The surface of cytidine deaminase covered by this nanobody takes in a helix near the N-terminus, a neighbouring strand and part of a second helix, with charged side chains set among small nonpolar patches.

Target sequence: MTDPDLTQAALDARARAHAPYSRFQVGAALRTIDGDIITGANVESASYGLSCCAERVTLFKAMTDGHSNFTAMAIASPGGAPPCGACRQLLAEQAPTATLHLIDSDNPESTTETTTQTLLPNAFTGDQLPSDD

Starting binder: EVQLVESGGRLVRTGGSLRLSCAASGDISSFFSMGWFRQAPGKEREVVAEILVRNDDTWHADFVKGRFTISRDNAKNTVYLQMNSLKPEDTAVYYCAAKEVRGDYIYAAHWGQGTQVTVSS

The two are predicted to dock like this:
């Protein structure tokens, strides 16, 4: 199933990437349960530990804007790359049931659908931490 | 100021057909997308079909795929929903909506008043 609004939003968001080192532009679009779409793009730093993938930028924006329920995310990159391990962990925590659309920006009619659960099965989440009264 | 006005909703029999229209009072070329949504009593509003303004790419929800078709007439600033093979489960108020981009958000900024579709057994 293709989600054209989410797909086009992710493709458009690639233009806002700050990737001077790799020139690898990634856009992400996140749909909330209320139907809003929030977009973001990757940001690179010369210090690689400070670089943020598009998925992370978008999730953090949505979280700090007060959203907590996400139904889908589209990720547009050359080749349609899946999220990295750190972004999979964030998705498992914040969007555990979300549909993910992996879009090849060079061939956007070819979209891979998957889920957070498929990409990171048995993920460690905050629900597994001990609760103290 | 954009206004959206739906029309064409009525009572039809199961298996019947109906076309809904959504006339926009202003230029729709600046919208991100337009779409049809529906809400049955006691249920959450759900998207039925969407059309991207930039290229007329369309999407239809699985529960209507093969039965409903969204389309657009740019000269008339009008979006349509052709509804075939109607079922009682399609009974709802149908809304036209237009999505706008605002910064890093895309949201349904304009909604019509809705038009009632009732499908009898």

Every complex described here is a computed model, and every outcome is a prediction rather than a measurement. Residues are numbered sequentially along each chain, not by an antibody scheme. Each variant is compared with the parent sequence, the best design so far. Replacements are always in the binder, and the residues they contact are the target's.

## Variant 1: E50K/W59F

In CDR2, Glu50 lies near the like charges of target Asp3 and Asp5, while Trp59 rests against Met1 and Pro4 and hydrogen-bonds to the Thr2 backbone. Does E50K/W59F disrupt association with the target?

Yes, predicted association is severely disrupted, and no reliable binding arrangement emerges. Losing the large indole may outweigh any benefit of reversing the charge, but the two effects cannot be separated.

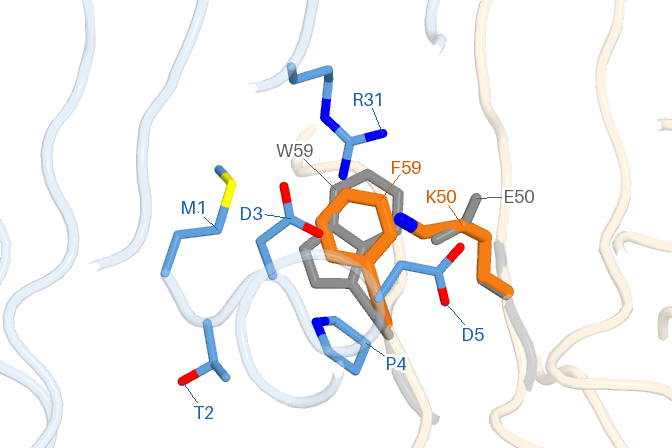
E50K/W59F overlaid on the parent's pose near target Met1, Asp3, Pro4 and Asp5, with old side chains gray, new ones orange and target residues blue. These views use one predicted model apiece and draw its polar contacts as dashes; the text counts only contacts that most of the models share.

## Variant 2: F32Y/K99L

Phe32 in CDR1 lies against target Asp5, Gln8 and Ala9, and Lys99 in CDR3 forms a salt bridge with Asp5. Would you expect F32Y/K99L to loosen the binder's hold?

Yes, the modelled hold loosens greatly, leaving the binder's placement uncertain. Leucine cannot form the salt bridge, though either replacement could be responsible.

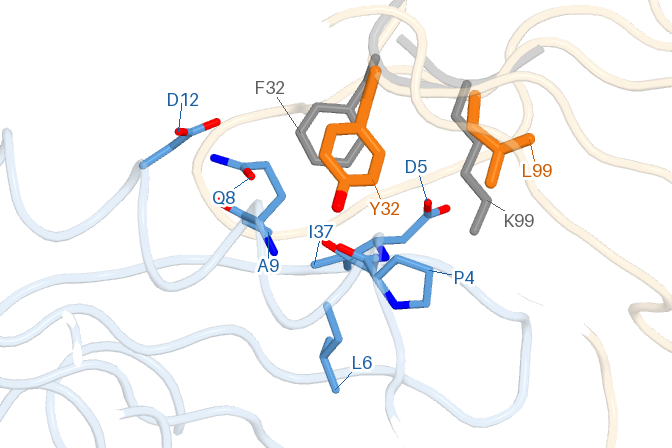
F32Y/K99L overlaid on the parent's pose near target Asp5, Gln8 and Ala9.

## Variant 3: N55K/D104S

Asn55 in CDR2 has no lasting contact, while Asp104 in CDR3 hydrogen-bonds through its backbone to target Thr39 and touches Lys61. Is the binder improved by N55K/D104S?

It appears so: predicted binding improves, and both replacements enter the parent sequence. Lys55 hydrogen-bonds to target Gln8, and Ser104 keeps the Thr39 bonds. Neither can be credited alone.

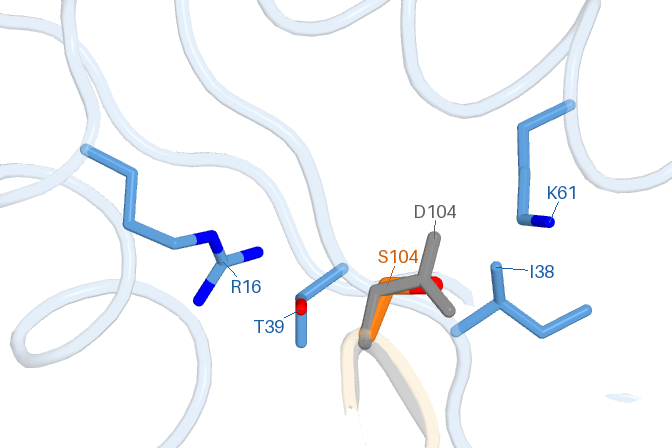
D104S beside target Arg16, Thr39 and Lys61.

## Variant 4: K99P/I106L

In CDR3, Lys99 pairs with target Asp5, while Ile106 nestles against Ala9 and Ile37 and shares a backbone hydrogen bond with the latter. Is K99P/I106L bad news for binding?

Yes, the prediction is very bad news, with no dependable complex. Proline removes a charge and constrains the backbone, and leucine branches differently, so either could unsettle the loop.

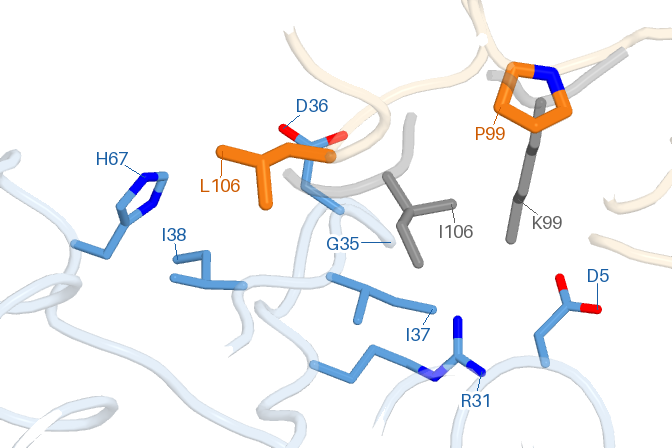
K99P/I106L overlaid on the parent's pose near target Asp5 and Ile37.

## Variant 5: Y107F

Tyr107 in CDR3 only grazes target Asp36. Briefly, what does Y107F do to binding?

It sharply impairs predicted binding, and the binder finds no clear position. Only a hydroxyl is removed, and the sparse contact does not explain so large an effect.

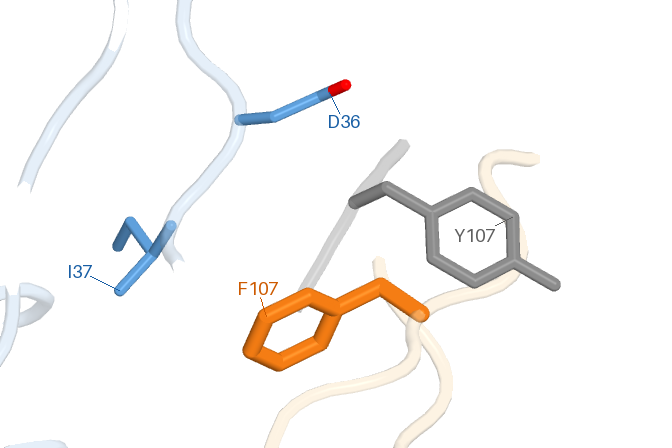
Y107F overlaid on the parent's pose near target Asp36 and Ile37.

## Variant 6: A108Y

Ala108 in CDR3 has no consistent partner on the target. Does A108Y disrupt association?

No, predicted association is promoted, and the replacement joins the parent sequence. The Tyr108 backbone hydrogen-bonds to target Asp36, and binder Tyr107 now settles against that residue. The larger side chain may help by positioning the loop.

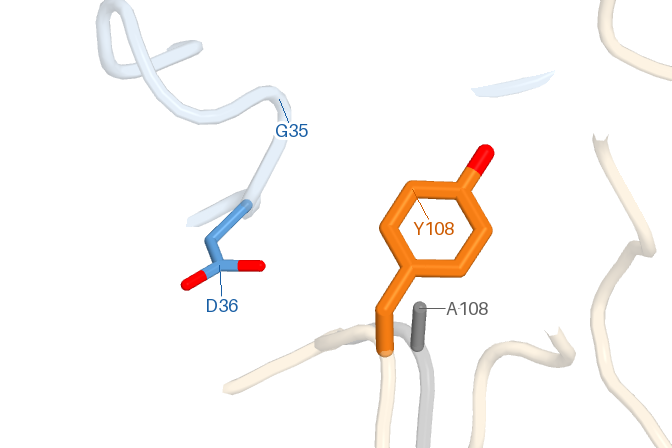
A108Y beside target Gly35 and Asp36.

## Variant 7: F32H/K99S

Phe32 covers the target's first helix, and Lys99 now bonds to the Gly35 backbone as well as to Asp5. Would you expect F32H/K99S to loosen the hold?

Yes, the predicted hold is far looser, with no trustworthy docking. Histidine is more polar than phenylalanine, and serine is short and uncharged, so both may contribute.

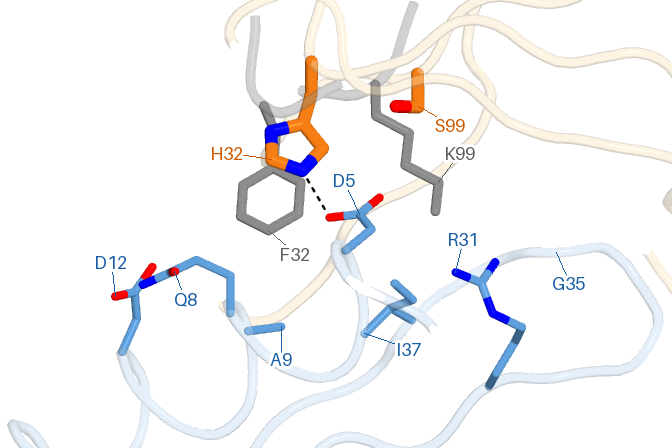
F32H/K99S beside target Asp5, Gln8, Ala9 and Gly35.

## Variant 8: K99E

Lys99 pairs with target Asp5 but also sits near the positive Arg31. Is the binder improved by K99E?

It appears not; computed binding worsens greatly, and no definite complex forms. This single replacement suggests that complementing Asp5 matters more than complementing Arg31, consistent with the other variants that remove this lysine.

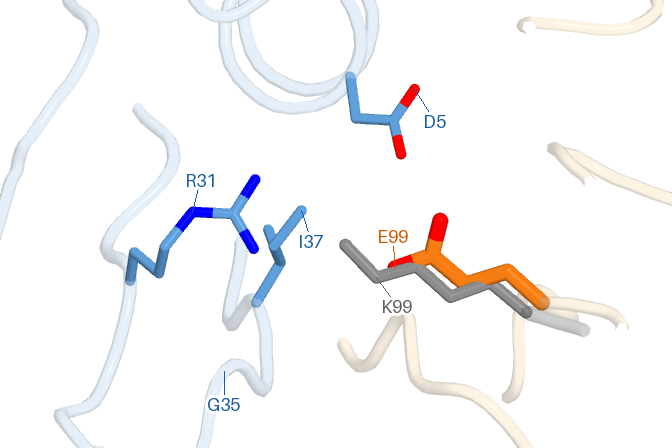
K99E beside target Asp5, Arg31 and Gly35.

## Variant 9: S33H/L52V

Ser33 in CDR1 hydrogen-bonds to target Asp5, and Leu52 in CDR2 leans on Pro4 and Gln8. Is S33H/L52V bad news for binding?

Yes, predicted binding is far worse, and the pose is unresolved. Histidine may crowd Asp5, or valine may fall short of the helix.

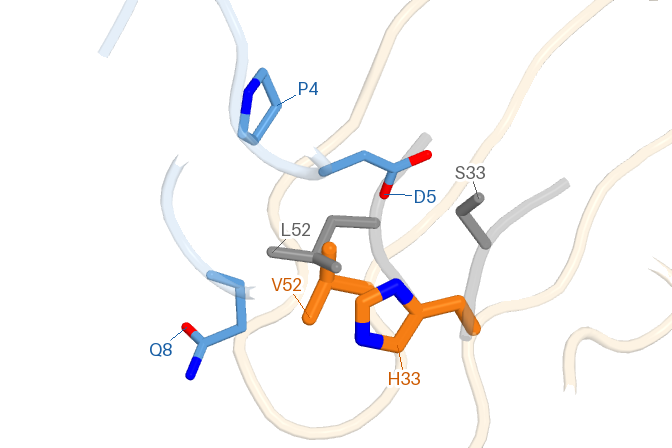
S33H/L52V beside target Pro4, Asp5 and Gln8.

## Variant 10: F32K/S33N

Phe32 and Ser33 both meet target Asp5, with the ring extending over Gln8 and Ala9. In brief, how does F32K/S33N affect binding?

It greatly impairs modelled binding, leaving no convincing fit. A positive charge near this acidic helix apparently cannot make up for altering the ring and its small neighbour together.

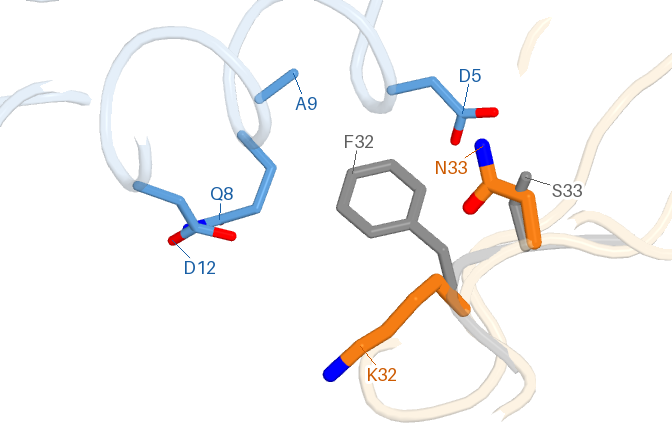
F32K/S33N overlaid on the parent's pose near target Asp5, Gln8, Ala9 and Asp12.

## Variant 11: I51H/L52W

In CDR2, Ile51 just brushes target Asp5, while Leu52 fits against Pro4 and Gln8. Does I51H/L52W disrupt association?

Yes, computed association is badly disrupted, and the binder cannot be placed reliably. Tryptophan may be too bulky, or histidine may disturb the binder's own packing.

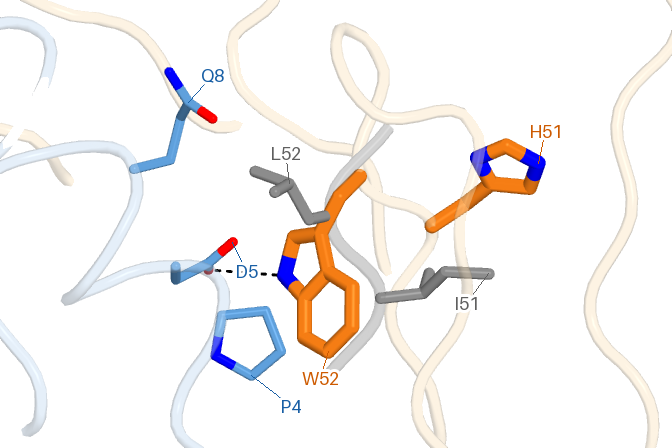
I51H/L52W beside target Pro4, Asp5 and Gln8.

## Variant 12: S104N

In the current parent sequence, Ser104 touches target Lys61 and bonds through its backbone to Thr39. Would you expect S104N to loosen the hold?

No, the predicted hold is about the same, and serine stays. Asn104 trades the Lys61 contact for packing against Thr39 and a hydrogen bond to Arg16. The backbone bonds persist with aspartate, serine and asparagine, which may explain the tolerance.

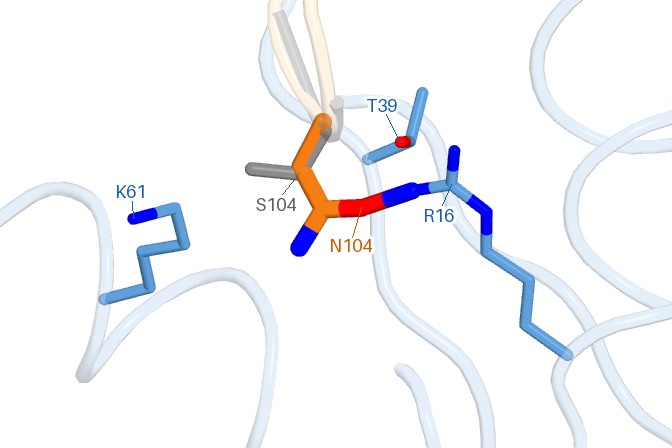
S104N beside target Arg16, Thr39 and Lys61.

## Variant 13: I51L/Y108H

Ile51 scarcely reaches target Asp5, and Tyr108 bonds to Asp36 through its backbone. Is the binder improved by I51L/Y108H?

It appears not; predicted binding hardly changes, and neither replacement is kept. Leu51 makes no stable contact. His108 retains the backbone bond, adds another hydrogen bond to Asp36 and touches Gly35, so extra contacts need not bring a gain.

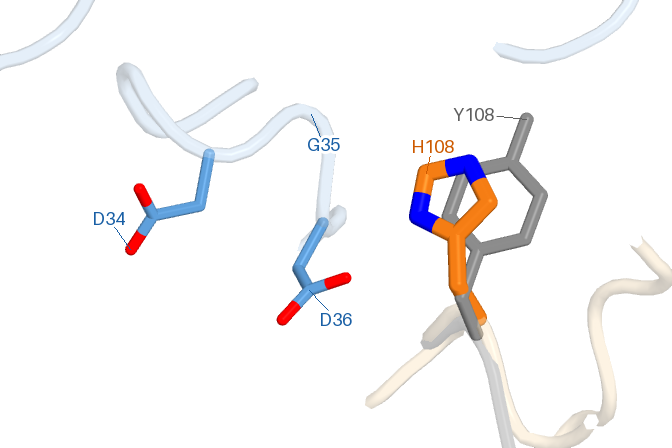
Y108H beside target Asp34, Gly35 and Asp36.

## Variant 14: K55G

Lys55 hydrogen-bonds to target Gln8. Is K55G bad news for binding?

No, the prediction is good news, and Gly55 enters the parent sequence. The Gln8 bond disappears, as does the packing of binder Tyr107 against target Asp36, so contacts do not explain the gain. Glycine may let CDR2 turn with less strain.

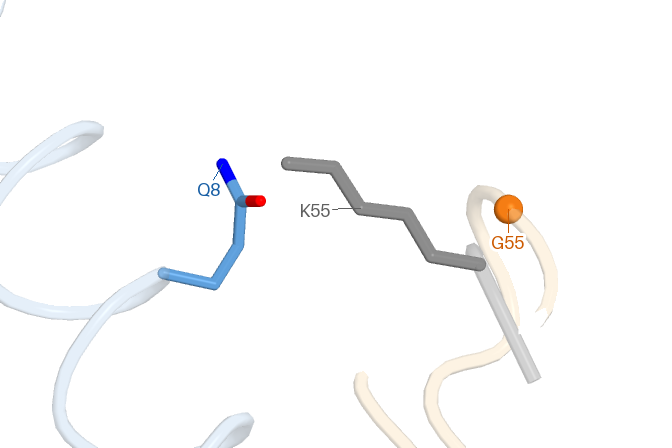
K55G beside target Gln8.

## Variant 15: E50Y

Glu50 sits close to target Asp5, another negative charge. Briefly, what does E50Y do to binding?

It has essentially no predicted effect and is not kept. Tyr50 hydrogen-bonds to target Asp3 and Asp5 and lies against Pro4 and Asp5, while CDR3 gains contacts with Gly35, Asp36 and His67. Binder Ser33, however, loses its bond to Asp5, which may offset these additions.

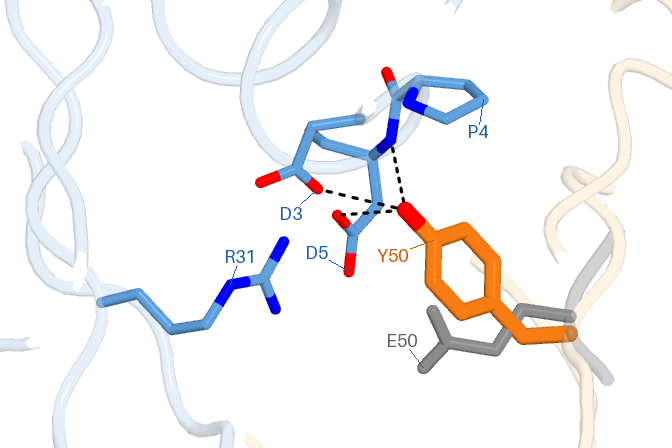
E50Y beside target Asp3, Pro4 and Asp5.

## Variant 16: R54L

Arg54 in CDR2 lies along target Gln8 and forms a salt bridge with Asp12. Does R54L disrupt association?

Yes, predicted association weakens. Leu54 only skims Gln8 and cannot pair with Asp12, suggesting that this position needs reach and positive charge.

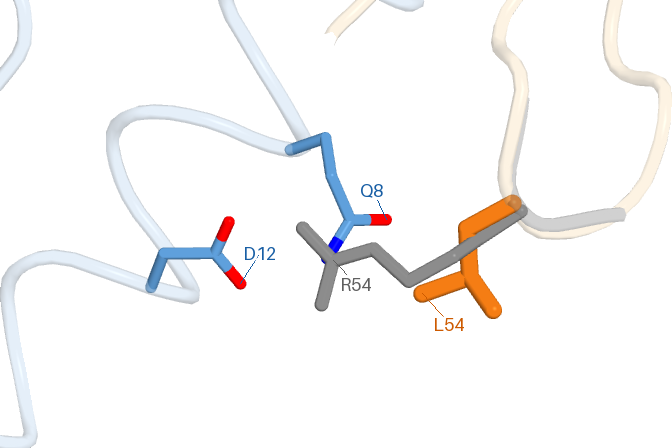
R54L beside target Gln8 and Asp12.

## Variant 17: L52D

Leu52 now rests against target Pro4, Asp5 and Gln8. Would you expect L52D to loosen the hold?

Yes, the modelled hold loosens greatly. Asp52 makes no lasting contact, and binder Arg54 loses both Gln8 and Asp12. A carboxylate near target Asp5 is probably repelled, shifting the loop with it.

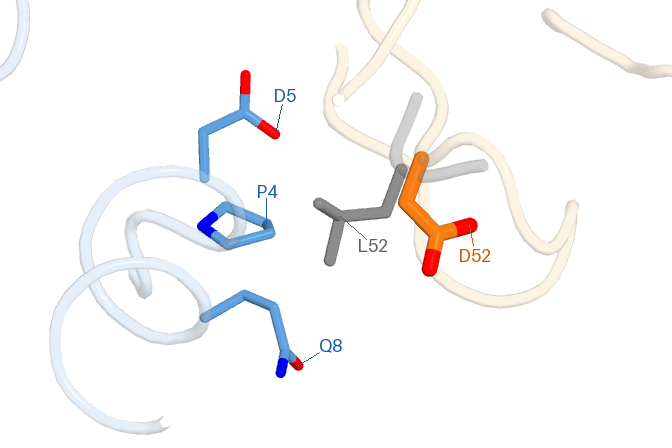
L52D beside target Pro4, Asp5 and Gln8.

## Variant 18: F32Y

Phe32 presses against target Asp5, Gln8 and Ala9. Is the binder improved by F32Y alone?

It appears not; predicted binding worsens. Tyr32 hydrogen-bonds to the backbone of Asp5 and Ala9 but no longer covers Gln8. Burying a hydroxyl may cost more than those bonds return, in keeping with the other polar replacements here.

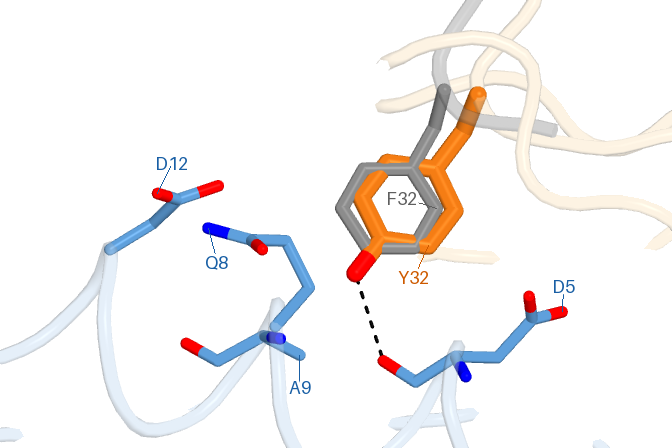
F32Y beside target Asp5, Gln8 and Ala9.

## The resulting design

The best design overall is variant 14, which carries N55G/D104S/A108Y relative to the start. It is predicted to bind far better than the starting binder, and its interface is modelled with confidence.

Final binder: EVQLVESGGRLVRTGGSLRLSCAASGDISSFFSMGWFRQAPGKEREVVAEILVRGDDTWHADFVKGRFTISRDNAKNTVYLQMNSLKPEDTAVYYCAAKEVRGSYIYYAHWGQGTQVTVSS

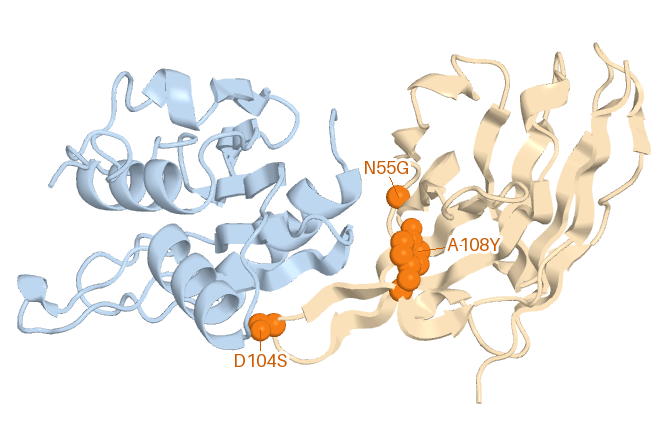
The final complex, with the target pale blue, the binder pale orange and the N55G/D104S/A108Y positions as orange spheres.

## What this target asks of a binder

Against the target's first helix, the predictions favor nonpolar packing from binder Phe32 and Leu52, flanked by positive charges: Lys99 for target Asp5 and Arg54 for target Asp12. The binder's small Ser33 adds a hydrogen bond and Trp59 covers target Pro4, though neither is tested alone.

Along the target strand, they favor backbone pairing from binder positions 104 and 106, with Ile106 supplying nonpolar packing and Tyr105, never varied, reaching target Asp65 and His67. They also favor keeping binder Tyr107, with glycine at 55 and a ring rather than alanine at 108. Positions 50 and 104 allow some latitude.

The predictions argue against acidic residues at binder positions 52 and 99, added polarity at 32, and removing either the charge at 54 or the hydroxyl at 107. They give no reason to prefer a replacement merely because it adds hydrogen bonds.